# Substitutions in a minibinder against a Halomonas GFA family protein

The target was a GFA family protein from Halomonas.

Target sequence: MPIVFCHCKTCRKAHAAPFAPTAGVLRENFRWIRGEEKLSSFESSQGKLRHFCSVCGTHLVAERPSQPHVILRVATLDEDPGVKPEAHIWSSHDVSWLEYEDVPIYQEWQPNR

Starting binder sequence: MIRLARAPAGIVILVYPPNPKVSPEVTSRLALYILLYERYGENPELREIIEKEIEEVIKEADEEEA

Folding the sequences together gives this model.
Amino acid sequence: MPIVFCHCKTCRKAHAAPFAPTAGVLRENFRWIRGEEKLSSFESSQGKLRHFCSVCGTHLVAERPSQPHVILRVATLDEDPGVKPEAHIWSSHDVSWLEYEDVPIYQEWQPNR
Amino acid sequence: MIRLARAPAGIVILVYPPNPKVSPEVTSRLALYILLYERYGENPELREIIEKEIEEVIKEADEEEA
Repeated sequence: MPIVFCHCKTCRKAHAAPFAPTAGVLRENFRWIRGEEKLSSFESSQGKLRHFCSVCGTHLVAERPSQPHVILRVATLDEDPGVKPEAHIWSSHDVSWLEYEDVPIYQEWQPNR
Repeated sequence: MIRLARAPAGIVILVYPPNPKVSPEVTSRLALYILLYERYGENPELREIIEKEIEEVIKEADEEEA
């Protein structure tokens, strides 16, 4: 399934982040294999549920139950999914203060932290 | 590709594509371990063994695609 970066307000608030990396996954290609009893849910907008771990807070999927797919939070994958992100979506809800190109890159902590 | 997603506190998801590029033998083993997980997954010792076997199947699947 294609990966997109969603900048919508409810994604930003749910993840405390400027966007969420997401991929649609058909329900037949998706299975809870451990720990489903630890899930909690929040309806972030009408008909949309966000499922997260009640113990550690990690968000895993969002869904509309009537849809044939779930929306995986792809950053929770253990390994490279083998596909690259296709797009940023909901840029109309983006924060105004983040400019990616002007930010230095450090592999770990900044030197003067 | 066949992948695991997880939360640190132990929630695990299996994600698999509709048309994997792996042998029928790998696919059959994965299906078997998923069935065993559903049947015996309440036993913590057996669950850990099954999860490790699933991780090994995933590693073999990646090597076959390479």

All structures were computer models, and all effects on binding were predicted from them rather than measured.

Design 1. Val12Ala shortened a residue in the binder's second strand that paired its backbone with target Ile33 and Arg34 and packed against both. Predicted binding of the mutant was diminished, and the starting design remained the running best. The variant could not be placed reliably on the target. Alanine can form the same backbone hydrogen bonds, so valine's side-chain fit or its preference for strands probably mattered.

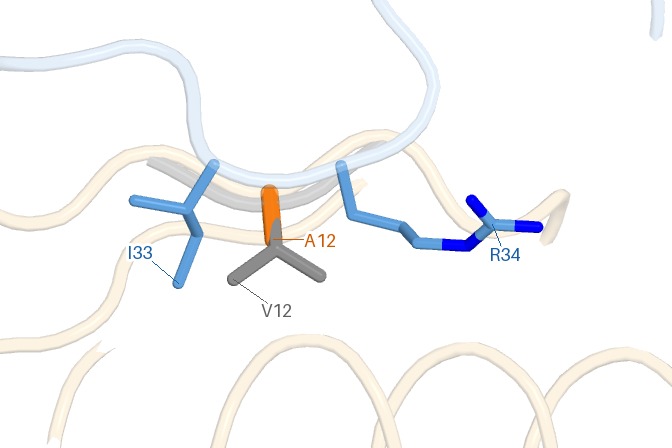
Val12Ala beside target Ile33 and Arg34, with the old side chain in gray, the new one in orange and target residues in blue. Dashes in these pictures mark polar contacts in a single prediction; a bond that most other predictions lack is treated as absent in the text.

Design 2. Pro8Phe replaced a loop residue lying against target Cys56 and Thr58, and Tyr37Ile replaced a residue of the first helix lying against target Ile33 and Arg34. Placed in the running best, the pair seemed unfavorable to predicted binding and was dropped. No dependable arrangement of the complex emerged. Losing either proline's rigidity or tyrosine's broad ring could have been responsible.

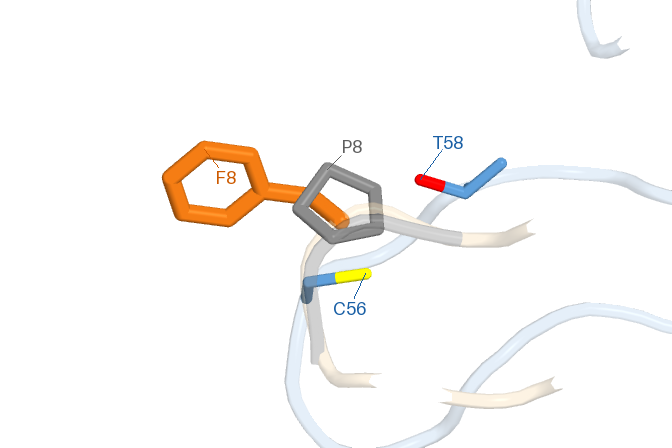
Pro8Phe beside target Cys56 and Thr58.

Design 3. Glu38Gln neutralized a residue of the first helix that formed a salt bridge with target Arg31. As modeled, the substitution appeared to enhance binding greatly, and this design became the running best. Gln38 hydrogen-bonded to Arg31 instead. Elsewhere, binder Ile34 gained packing against target Ile33, and binder Glu42 formed a salt bridge with target Arg34, against which binder Arg47 no longer packed. The benefit may have come from the helix and adjoining loop settling into a better match with Ile33 and the positive charge of Arg34.

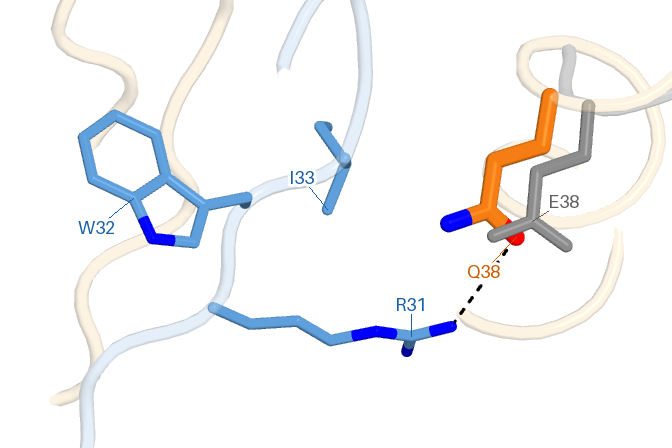
Glu38Gln near target Arg31, Trp32 and Ile33, with the old binder laid onto the new pose.

Design 4. Leu4Phe altered a first-strand residue whose backbone paired with target Asp78, and Gln38Met removed the amide that hydrogen-bonded to target Arg31. The variant was predicted to bind far worse and was discarded. Its position on the target was uncertain. Methionine's inability to replace the amide's hydrogen bonding was one plausible cause, and the bulk of phenylalanine another.

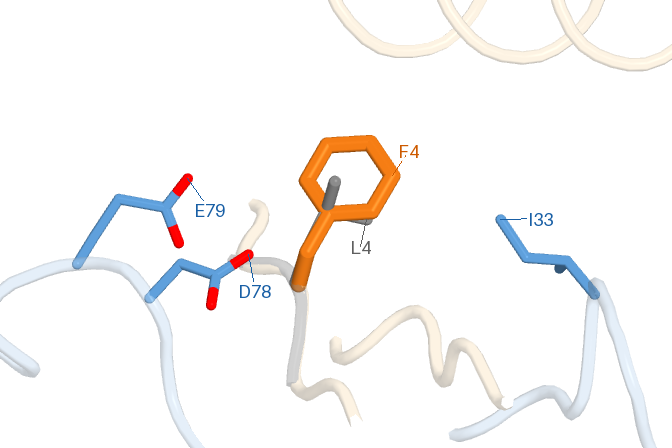
Leu4Phe, shown with target Ile33, Asp78 and Glu79.

Design 5. Arg3Tyr replaced a first-strand arginine that rested against target Glu79 and hydrogen-bonded to the backbone of target Asp80. Computed binding went down sharply, and the running best stood. The model was too uncertain to assign new contacts, but a long, flexible cation probably suited this acidic loop better than a neutral ring.

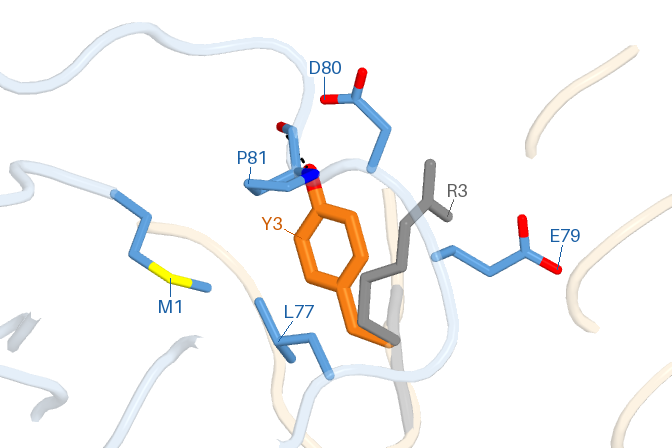
Arg3Tyr among target Met1, Leu77, Glu79, Asp80 and Pro81.

Design 6. Tyr37Gln removed the ring that lay against target Ile33 and Arg34. The mutant's predicted binding was greatly diminished, so tyrosine was retained. No trustworthy binding geometry was found. An aromatic face can cover both an aliphatic side chain and the stem of an arginine, which glutamine, and perhaps the isoleucine of design 2, presumably did less well.

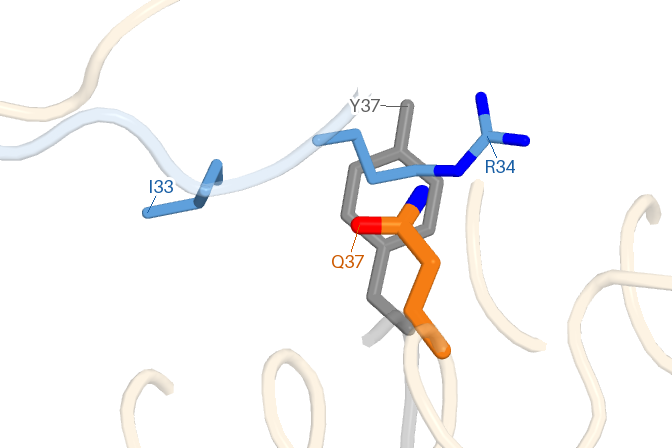
Tyr37Gln beside target Ile33 and Arg34, with the variant laid onto the earlier design's pose.

Design 7. Val15Ile enlarged a second-strand residue touching target Val25, while Glu42Asp shortened a loop residue that formed a salt bridge with target Arg34 but lay near the like charge of target Glu37. Together they seemed favorable to predicted binding, and both entered the running best. Ile15 now packed against target Leu72, and Asp42 kept the salt bridge without the close approach to Glu37. Binder Pro8 gained packing with target Thr58, although binder Tyr16 lost packing with target Asn29 and binder Glu55 came near target Glu79. Better hydrophobic filling, reduced repulsion at position 42, or both could have explained the gain.

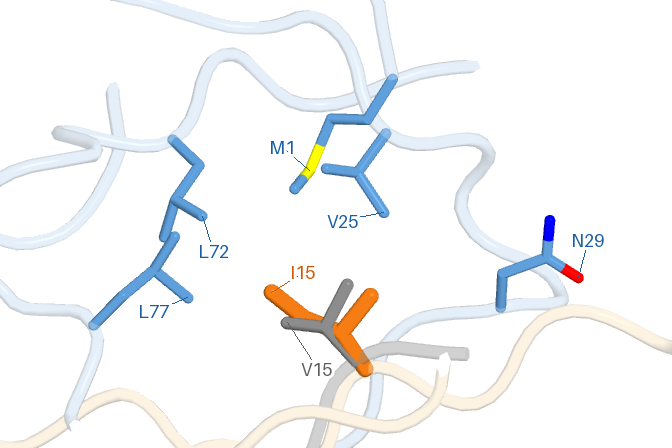
Val15Ile among target Met1, Val25, Asn29, Leu72 and Leu77.

Design 8. Ala9Gly removed the methyl group of a loop residue that touched target Val55 and Cys56 and hydrogen-bonded through its backbone to target Lys38. The variant was predicted to bind far worse and was not kept. Gly9 preserved the hydrogen bond but lost the packing, and binder Pro8 lost contact with target Thr58. The methyl group probably both filled a small space and restrained the loop.

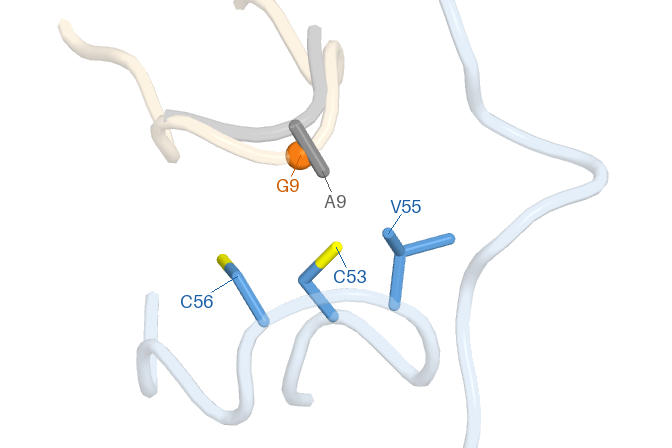
Ala9Gly beside target Cys53, Val55 and Cys56.

Design 9. Tyr16Thr changed a second-strand residue that engaged target Asn29 only through backbone pairing. Computed binding stayed about level, and the running best kept tyrosine. Thr16 maintained the pairing, while binder Ile15 gained contact with target Phe30 and binder Gln38 lost its packing against target Ile33. The position apparently needed a strand backbone more than an aromatic ring.

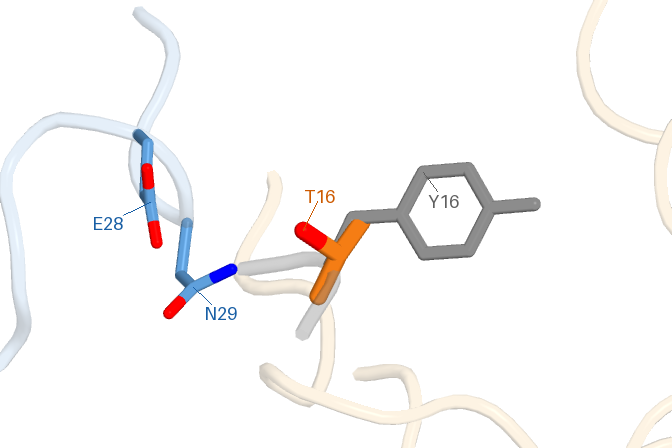
Tyr16Thr beside target Glu28 and Asn29.

Design 10. Ala9Met lengthened the loop residue that sat against target Val55 and Cys56, with its backbone bonded to target Lys38. Predicted binding of the mutant was diminished, and alanine stayed. Met9 kept all these contacts, so they did not explain the decline. Taken with the glycine result, it suggested that a methyl group was about the size this site accommodated best.

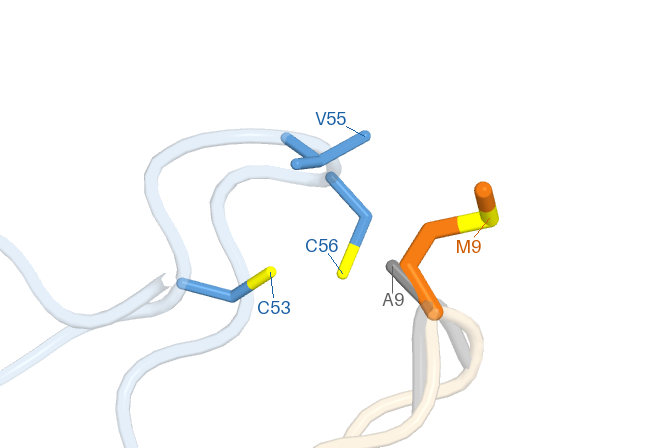
Ala9Met beside target Cys53, Val55 and Cys56.

Design 11. Ile11Thr changed a second-strand residue nestled among target Trp32, Gly35, Lys38, Leu39, Cys53 and Leu60, and Asp42Glu lengthened the salt-bridge partner of target Arg34. The pair seemed inconsequential for predicted binding and was not adopted. Thr11 still touched Trp32, Gly35 and Leu60 and added a hydrogen bond to the Gly35 backbone. Glu42 kept the salt bridge, and the backbone of binder Gly10 gained a hydrogen bond to target Arg34. New polar bonds may have offset the lost packing, although neither substitution was tested alone.

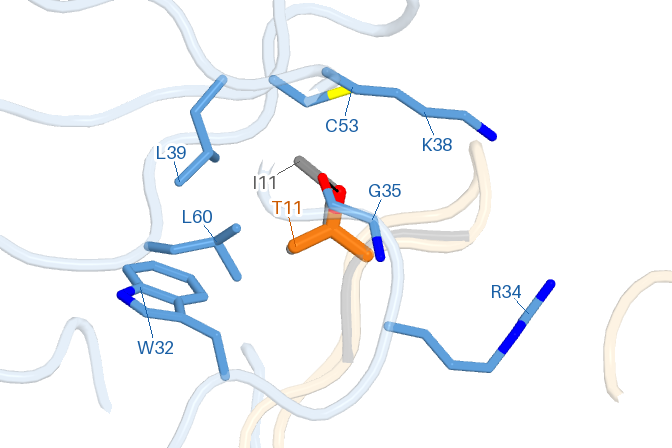
Ile11Thr among target Trp32, Arg34, Gly35, Lys38, Leu39, Cys53 and Leu60.

Design 12. Arg3Leu replaced the arginine that by then lay along target Leu77 and Glu79 and hydrogen-bonded to the backbone of target Asp80. In the model, it appeared to impair binding severely, and arginine was retained. Leu3 touched target Leu77 and Pro81 but lost the Glu79 contact and the hydrogen bond. Binder Met1 also left target Gly82, and the backbone of binder Gly41 lost its bond to target Arg34. As with tyrosine, a neutral, largely hydrophobic side chain seemed a poor replacement for a charged hydrogen-bond donor.

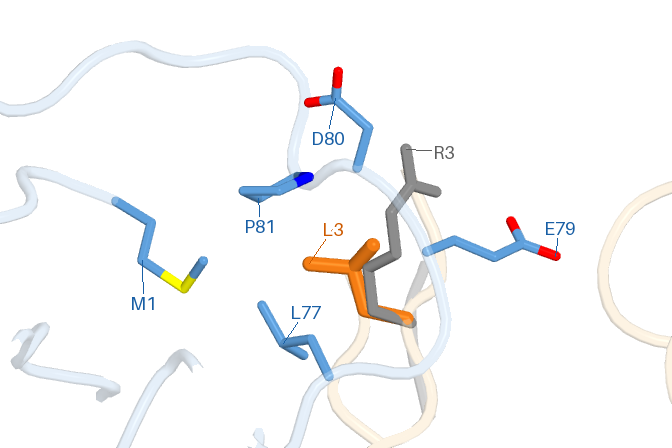
Arg3Leu among target Met1, Leu77, Glu79, Asp80 and Pro81.

Design 13. Pro17Glu replaced a proline at the end of the second strand that touched target Asn29. The variant was predicted to bind better and became the running best. Glu17 also packed against Asn29, while binder Met1 moved from target Gly82 to the target's own Met1. These contacts offered no clear explanation, though glutamate's reach or charge may have helped.

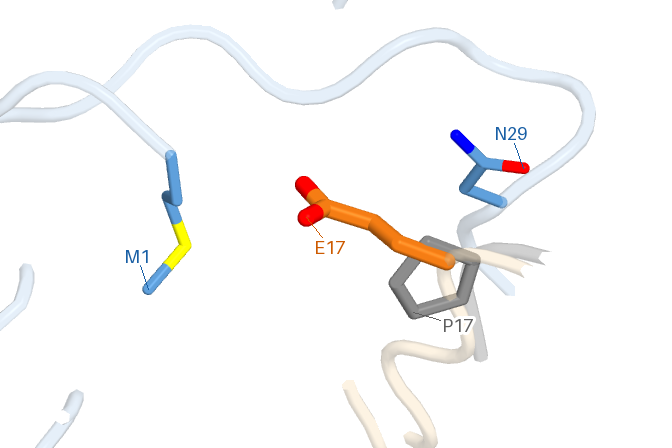
Pro17Glu near target Met1 and Asn29.

Design 14. Ala7Val enlarged a first-strand residue facing target Thr58 and Leu60, and Leu14Ala trimmed a second-strand residue that paired with the backbone of target Arg31 and touched target Ile33. Computed binding went down, and neither was kept. Val7 additionally reached target Cys53 and Cys56, and Ala14 retained leucine's contacts. Among other shifts, the backbone of binder Arg6 exchanged its pairing with target Thr76 for a bond to target Asp78, and binder Pro8 left target Thr58. Valine may have displaced the first strand, or alanine may have covered Ile33 less fully.

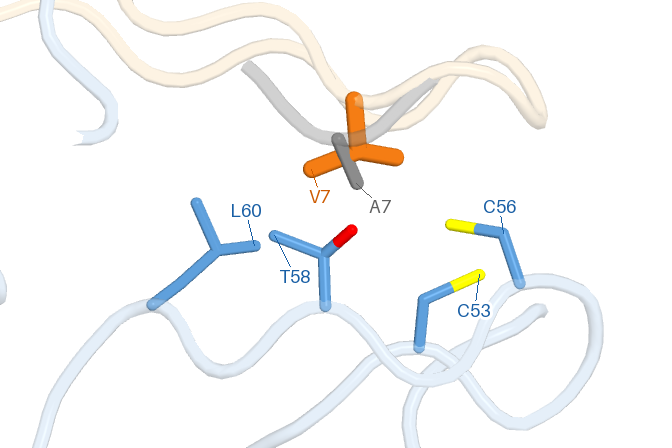
Ala7Val among target Cys53, Cys56, Thr58 and Leu60.

Design 15. Val12Trp put a large ring system where valine had made both backbone and packing contacts with target Ile33 and Arg34. The mutant's predicted binding was greatly diminished, and it was set aside. Trp12 kept the backbone pairing and Ile33 contact but no longer packed against Arg34, which traded a hydrogen bond from the backbone of binder Gly41 for one from binder Gln38. The indole probably disturbed the fit around Arg34. Together with design 1, this suggested a narrow size preference.

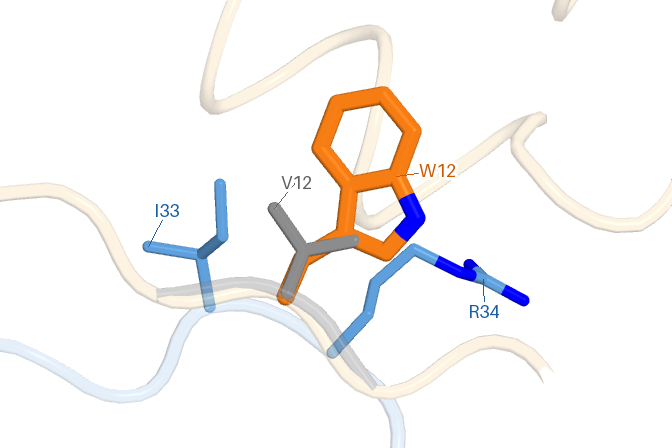
Val12Trp beside target Ile33 and Arg34.

Design 16. Glu17Asn shortened and neutralized the side chain resting against target Asn29. In the running best, it seemed unfavorable to predicted binding, so glutamate stayed. Asn17 only grazed Asn29, suggesting insufficient reach, although the missing charge could also have contributed.

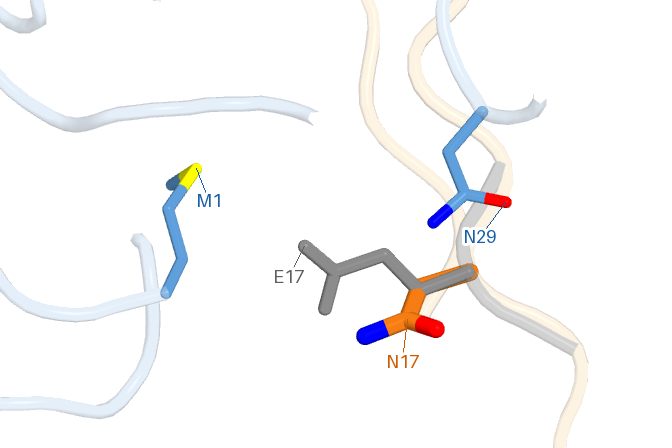
Glu17Asn near target Met1 and Asn29.

Design 17. Glu17Gln neutralized the same neighbor of target Asn29 without shortening it, and Gly41Arg replaced a loop glycine whose backbone hydrogen-bonded to target Arg34. As modeled, the pair appeared to impair binding and was not carried forward. Gln17 still packed against Asn29, but Arg41 found no lasting partner on the target. Binder Asp42 lost its salt bridge to Arg34, and binder Gln38 lost the hydrogen bond it had by then formed with the backbone of target Ile33. These losses pointed to a reshaped loop around position 41, but a role for the charge at position 17 could not be excluded.

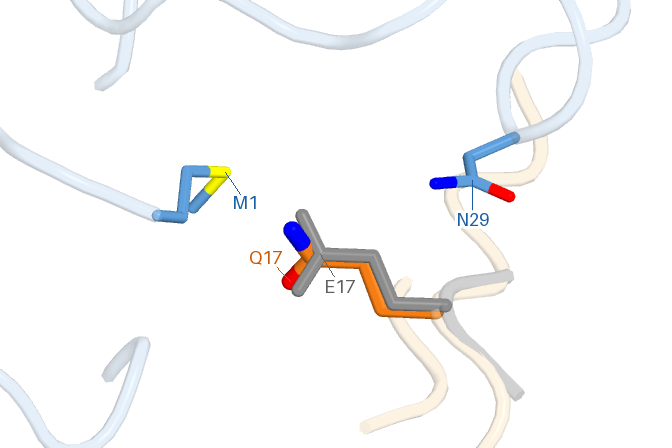
Glu17Gln near target Met1 and Asn29.

The best design overall was design 13, which carried Val15Ile, Pro17Glu, Glu38Gln and Glu42Asp. It was predicted to bind far better than the starting design, and its interface was modeled with confidence.

Final binder sequence: MIRLARAPAGIVILIYEPNPKVSPEVTSRLALYILLYQRYGDNPELREIIEKEIEEVIKEADEEEA

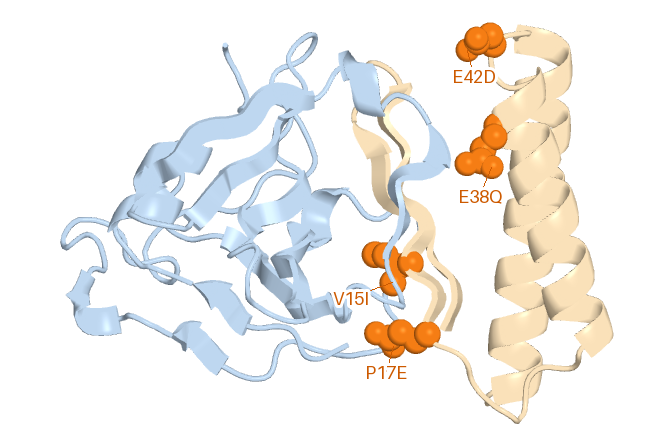
The whole final complex, with the target in pale blue, the binder in pale orange and the side chains that differ from the start as orange spheres.

The predictions favored a binder whose first strand paired with target Thr76 and Asp78, and whose second paired with target Asn29, Arg31, Ile33 and Arg34. On this frame they preferred arginine at binder position 3, facing the target's acidic loop, alanine at 9, against target Val55 and Cys56, and valine at 12, against target Ile33 and Arg34. Binder isoleucines 11, 13 and 15 supplied hydrophobic packing, and glutamate fared best at 17. Threonine was tolerated at 16 and, alongside Asp42Glu, at 11.

Around target Ile33 and Arg34, the favored arrangement had an aromatic ring at binder position 37, a neutral amide at 38, glycine at 41 and an acid at 42, although the evidence for positions 15, 41 and 42 came only from paired substitutions. The predictions argued against replacing binder Arg3 with a hydrophobic residue, shrinking or enlarging Ala9 or Val12, removing the ring of Tyr37, and disturbing the binder loop that held target Arg34.